# Substitutions in a minibinder against the kinase BtrW

The target is the serine/threonine-protein kinase BtrW from Tropicibacter.

Target sequence: MKAEQHGDGSITIRCVLSSTAEDVRAALAGINDLLIKHGRPPGLGDMWELALAEVLNNVVEHAYRDRSDGEIRVDLKFADSCLRARIVDFGAPMPGGVPPCGKMADLDVPTEDLPEGGFGWFLIRSLANRLTYHQCDGANHLTLEIPLQCEDNSA

Starting binder: MTRLEKLIERFDKLREDLMEEALRYAKENGEGKLSKKEEKSFEAALDNLDYFKKKFIKEYKAAQAQ

Every structure and every effect on binding described here comes from computational prediction, and none has been measured.

## Asp17 to Pro

In the starting design, our first reference, Asp17 sits in helix 1 against the target's Phe122. What consequence would you predict for target engagement if it becomes proline?

Probably weaker engagement, so the reference stands. Proline still meets target Phe122, but binder Tyr25 loses its hydrogen bond to the backbone of target Thr111. Proline cannot donate a helical hydrogen bond, and it plausibly distorts this part of the binding face.

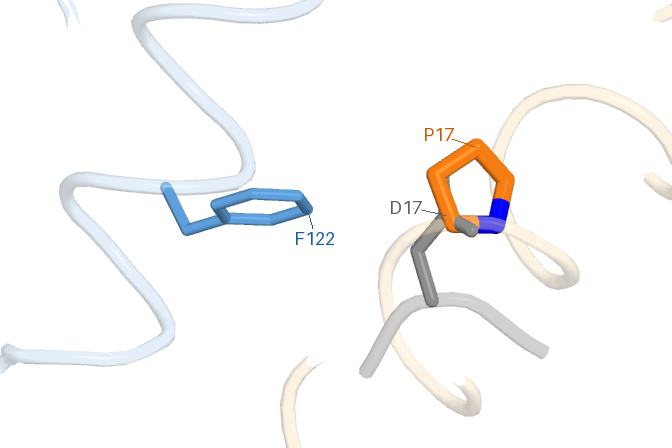
Binder Asp17 to Pro beside target Phe122, with the old side chain gray, the new one orange and the target blue. Throughout, dashed lines are the polar contacts of just the one model drawn; the text counts only contacts that most of the models share.

## Phe56 to Ser

Phe56, in binder helix 2, only grazes the target's Asp46 and Met47. What is the expected binding outcome of a serine here?

Probably improved binding, and this variant becomes the reference. Serine just brushes target Asp46, while binder Leu14 gains contact with target Leu123. There are apparent costs: binder Tyr25 and Tyr60 lose their links to target Thr111 and Leu44, and binder Glu59 approaches the similarly charged target Glu49. Removing a bulky, little-used ring may let the helices settle better, though the contacts leave the reason uncertain.

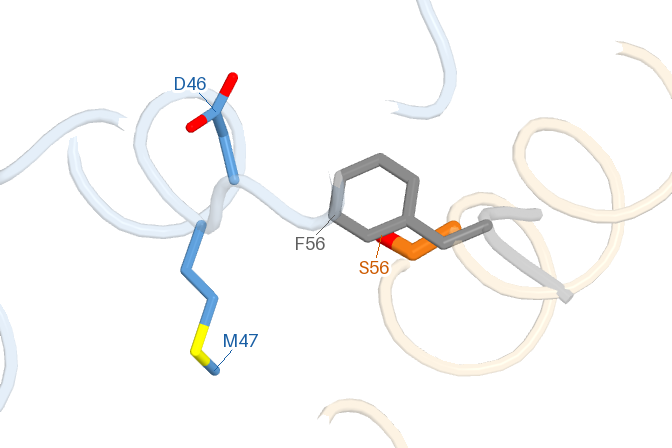
Binder Phe56 to Ser, with target Asp46 and Met47.

## Phe11 to Ala

Phe11, in binder helix 1, rests on the target's Met47. How, should alanine change binding?

It is predicted to erode binding, and we keep the reference. Alanine scarcely reaches target Met47, and binder Arg10 loses that contact too, although binder Leu49 picks up target Leu50. A methyl group probably leaves too much of the greasy methionine uncovered.

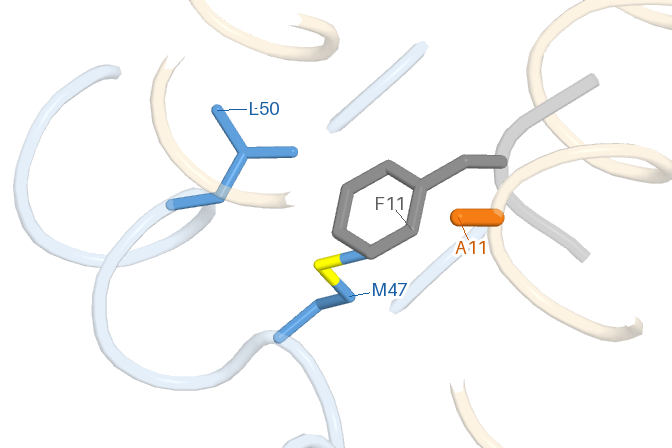
Binder Phe11 to Ala, with target Met47 and Leu50.

## Asn48 to Tyr

Asn48, in binder helix 2, lies against the target's Glu54 and hydrogen-bonds to it. If we left the tyrosine variant off our panel, would we miss a better binder?

No, predicted binding declines, so asparagine stays. Tyrosine spreads over target Ala53, Glu54 and Asn57, but the hydrogen bond is gone. A small amide suits a carboxylate, and the broader contact apparently does not make up for losing that pairing.

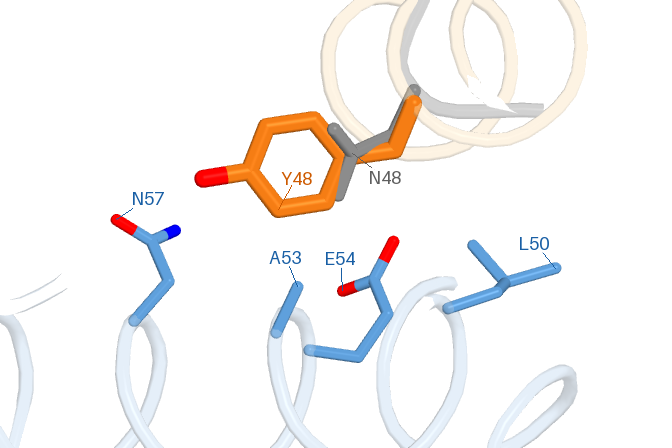
Binder Asn48 to Tyr, with target Leu50, Ala53, Glu54 and Asn57.

## Ser41 to Tyr

In the reference, Ser41 of helix 2 lightly skims the target from Glu116 to Gly120. Is the binder improved by tyrosine here?

It appears not; predicted binding is about the same, and the reference is retained. The ring reaches target Glu61 instead, perhaps trading one marginal interaction for another.

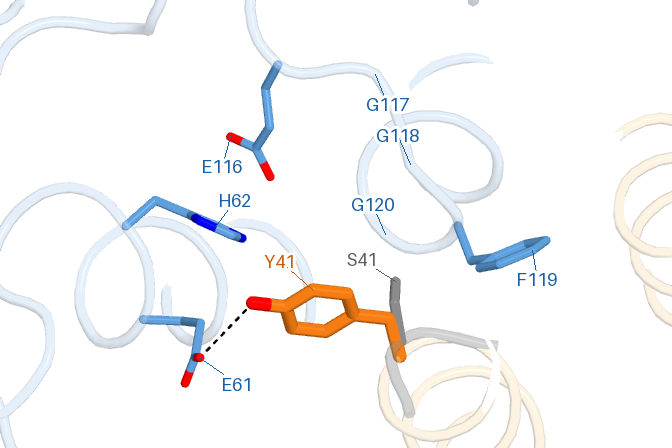
Binder Ser41 to Tyr, with target Glu61, His62 and Glu116 through Gly120.

## Leu18 to Phe

Leu18, in binder helix 1, nestles against the target's Phe119 and Phe122. How does phenylalanine affect the predicted thermodynamic favourability of binding?

It goes down sharply, so leucine stays. The new ring keeps both partners and adds target Leu123. Further along, binder Glu21 leaves target Phe119 and hydrogen-bonds to target Thr111, while binder Arg24 forms a salt bridge with target Glu112. These gains do not explain the decline. One possibility is that the rigid ring fits poorly between the target's aromatics and pushes the helix out of position.

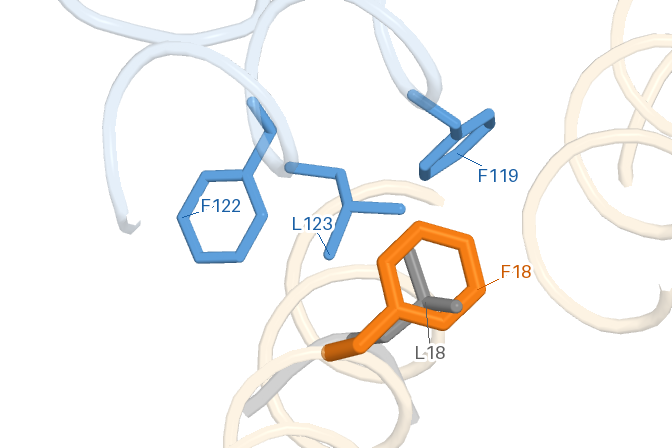
Binder Leu18 to Phe, with target Phe119, Phe122 and Leu123.

## Phe52 to Leu

Phe52, in binder helix 2, covers Glu49, Leu50 and Ala53 on a target helix. What would you predict for engagement with leucine in its place?

Probably much weaker engagement, and the reference holds. Leucine keeps target Glu49 and Leu50 but no longer reaches Ala53, and binder Leu7 comes away from target Gly45. This surface seems to need the breadth of a flat ring, which hydrophobicity alone does not supply.

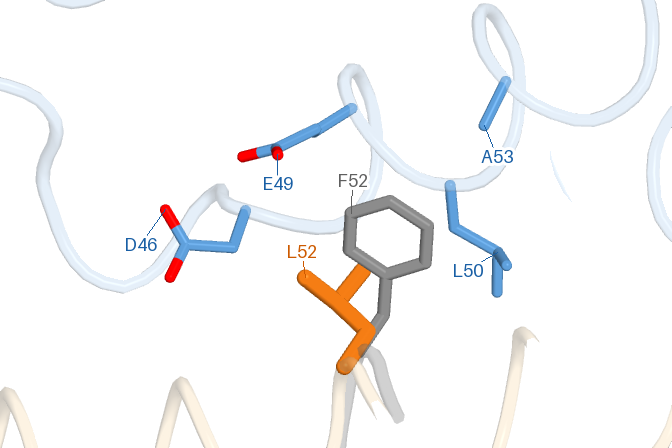
Binder Phe52 to Leu, with target Asp46, Glu49, Leu50 and Ala53.

## Phe11 to Trp

We return to binder Phe11, which leans on the target's Met47. What binding outcome do you expect from tryptophan?

Probably improved binding, and this variant, which also carries Ser56, is the new reference. The indole spans target Met47 and Leu50. Binder Leu18 gains target Leu123, binder Leu49 gains target Leu50, and binder Glu59 is no longer close to target Glu49. The larger ring likely fills the hydrophobic space more completely, consistent with the decline for alanine.

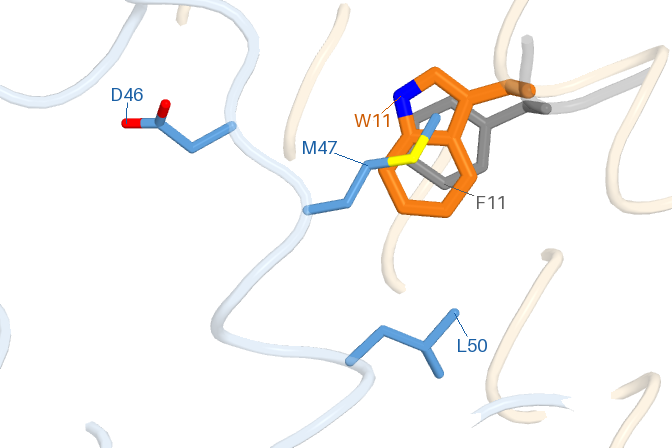
Binder Phe11 to Trp, with target Asp46, Met47 and Leu50.

## Ala22 to Glu

Ala22, in binder helix 1, touches the target's Phe119. Briefly, what should glutamate do to binding?

It leaves predicted binding about as it is, and the reference is unchanged. Glutamate keeps the contact, perhaps laying its methylene groups on the ring while its charge faces water.

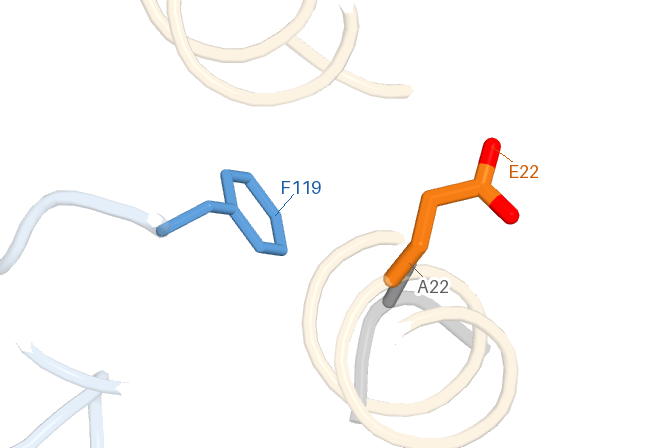
Binder Ala22 to Glu, with target Phe119.

## Arg24 to Lys

Arg24, in binder helix 1, has no consistent partner on the target. Would skipping the lysine variant mean overlooking a better binder?

No, it is predicted to bind about the same, so arginine remains. Lysine finds no lasting partner either, and exchanging positive charges away from the contact surface presumably matters little.

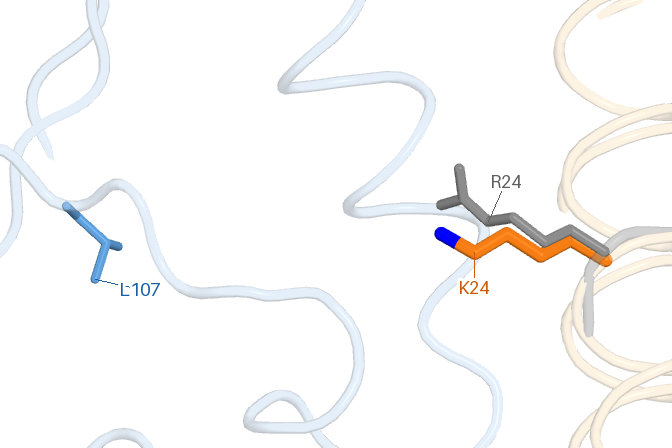
Binder Arg24 to Lys, with target Leu107.

## Tyr25 to Gln

Tyr25, in binder helix 1, lies against the target's Phe119. Does glutamine improve the binder?

It appears not; the prediction hardly changes, and we keep the reference. Glutamine maintains the contact, and Leu34 in the binder's loop now meets target Phe119 as well. An aromatic ring seems optional here, possibly because neighbours share the work.

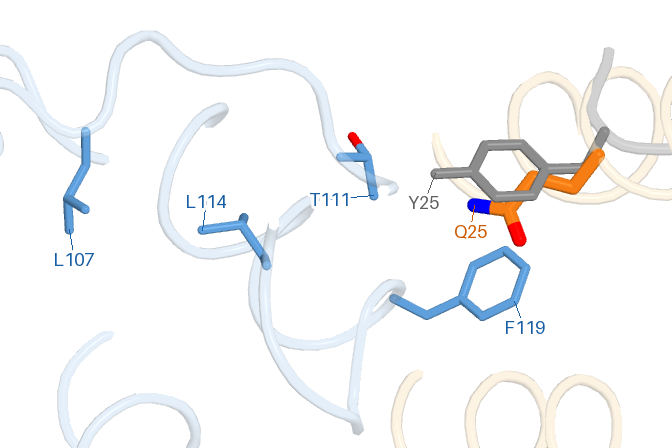
Binder Tyr25 to Gln, with target Leu107, Thr111, Leu114 and Phe119.

## Trp11 to Leu

Binder Trp11 bridges the target's Met47 and Leu50. What happens to the computed favourability of binding with leucine?

It falls steeply, so tryptophan stays. Leucine touches target Met47 but not Leu50. Binder Arg10 loses its hydrogen bond to the backbone of target Gly45, and binder Leu18 and Leu49 lose target Leu123 and Leu50, respectively. New contacts with target Leu44 and Met47 suggest a shifted binder. Taken together, the substitutions at position 11 point to a need for a large aromatic surface.

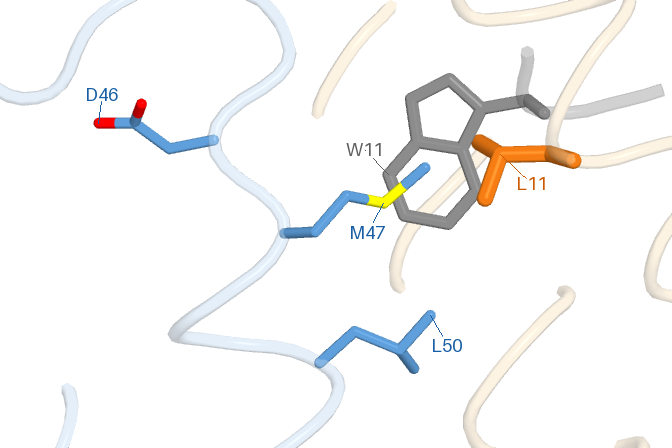
Binder Trp11 to Leu, with target Asp46, Met47 and Leu50.

## Glu38 to Gln

Glu38, in binder helix 2, makes only glancing contact with the target's Phe119. What do you predict for engagement if it becomes glutamine?

Probably no real change, and the reference carries on. Glutamine's contact is just as faint, suggesting that the charge here contributes little.

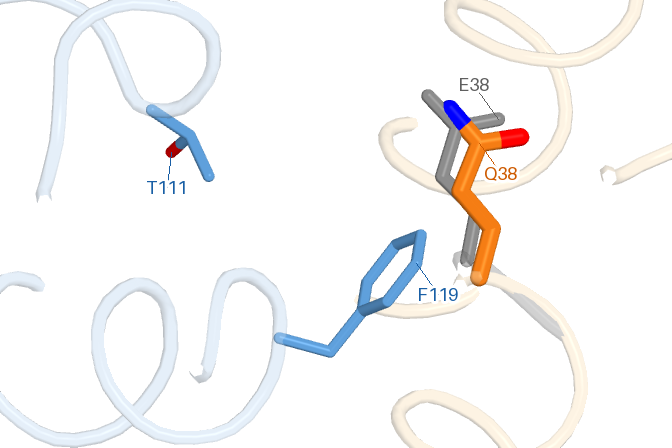
Binder Glu38 to Gln, with target Thr111 and Phe119.

## Ala45 to Lys

Ala45, in binder helix 2, sits against the target's Phe119. What is the expected outcome for binding with lysine?

Probably unchanged binding, so alanine is kept. Lysine retains target Phe119, reaches Gly120 and forms a salt bridge with Glu54, while binder Leu49 loses target Leu50. That loss, along with the cost of ordering and desolvating a flexible charged chain, may cancel the gain.

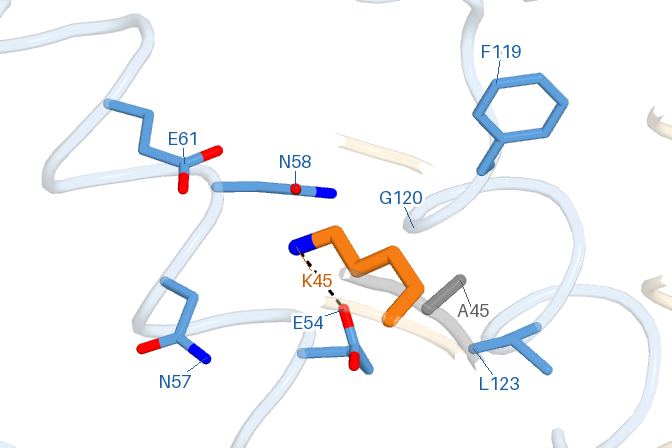
Binder Ala45 to Lys, with target Glu54, Asn57, Asn58, Glu61, Phe119, Gly120 and Leu123.

## Arg10 to Leu

Arg10, in binder helix 1, hydrogen-bonds to the backbone of the target's Gly45 and contacts its Met47 and Gln149. In short, how should leucine alter binding?

Predicted binding stays much as it is, and so does the reference. Leucine loses the hydrogen bond and only brushes target Met47 and Gln149. Arginine's interactions may be worth little because water competes for them.

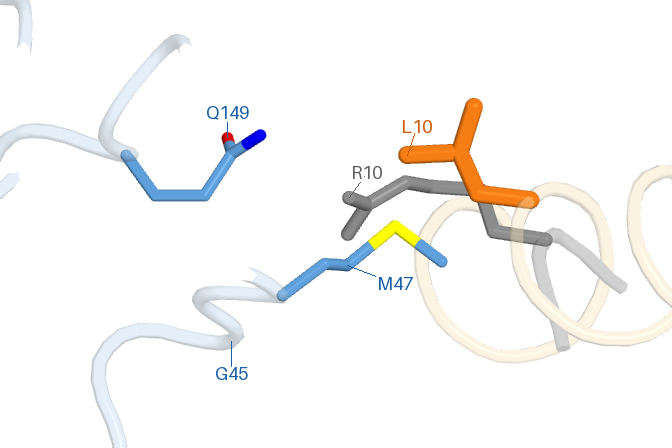
Binder Arg10 to Leu, with target Gly45, Met47 and Gln149.

## Ser56 to Asn

Binder Ser56 sits just within reach of the target's Gly45 and Asp46. Would we pass over a better binder by omitting the asparagine variant?

No, its expected binding is about equal, and serine remains. Asparagine adds a hydrogen bond to the backbone of target Asp46, to no evident benefit. Both small polar residues seem to suit this site, where serine outperformed phenylalanine.

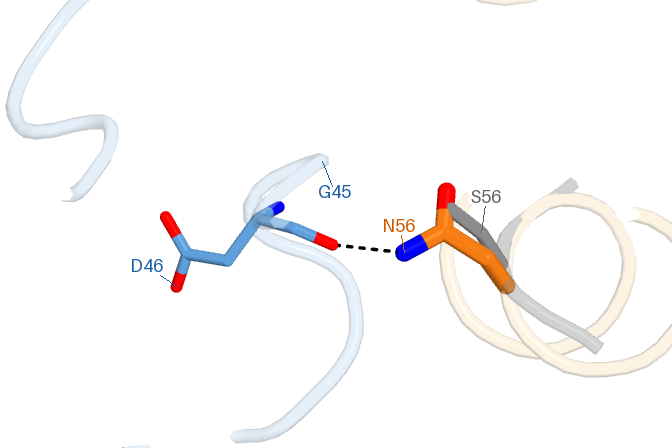
Binder Ser56 to Asn, with target Gly45 and Asp46.

## The best design

The best design carries Phe56 to Ser and Phe11 to Trp. It is predicted to bind far better than the start, with an interface modelled with confidence.

Final binder: MTRLEKLIERWDKLREDLMEEALRYAKENGEGKLSKKEEKSFEAALDNLDYFKKKSIKEYKAAQAQ

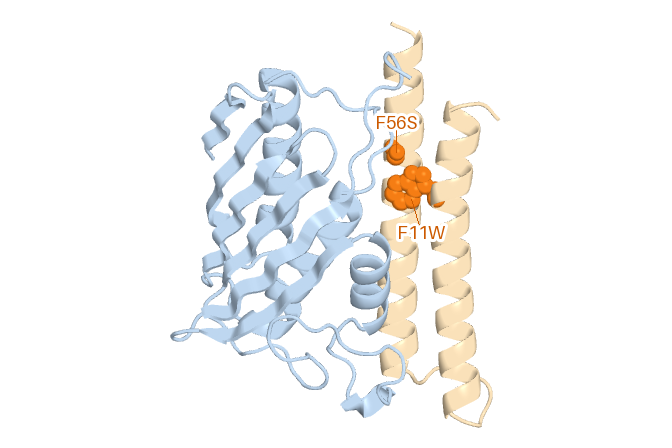
The final complex, with the target pale blue, the binder pale orange and the side chains that differ from the start as orange spheres.

## What this target wants

The predictions favor a well-fitted hydrophobic face built around three binder positions. Position 11 does best with tryptophan over target Met47 and Leu50. Position 52 prefers phenylalanine across target Glu49, Leu50 and Ala53. Position 18 prefers leucine against target Phe119, Phe122 and Leu123. Around them, the predictions favor asparagine at 48 to hydrogen-bond with target Glu54, and a small polar residue at 56.

Binder Leu14, Phe42 and Leu49 add hydrophobic contacts, and binder Lys55 pairs with target Glu49, but their importance is untested. Positions 10, 22, 24, 25, 38, 41 and 45 each tolerate the one substitution tried, without a clear predicted gain.

The changes to avoid, by these predictions, are shrinking the aromatics at 11 and 52, placing rings at 18, 48 or 56, and putting proline at 17 within the helix. An added contact, hydrogen bond or salt bridge does not by itself improve predicted binding; what appears to count most is matching each side chain's size and shape to the target surface it faces.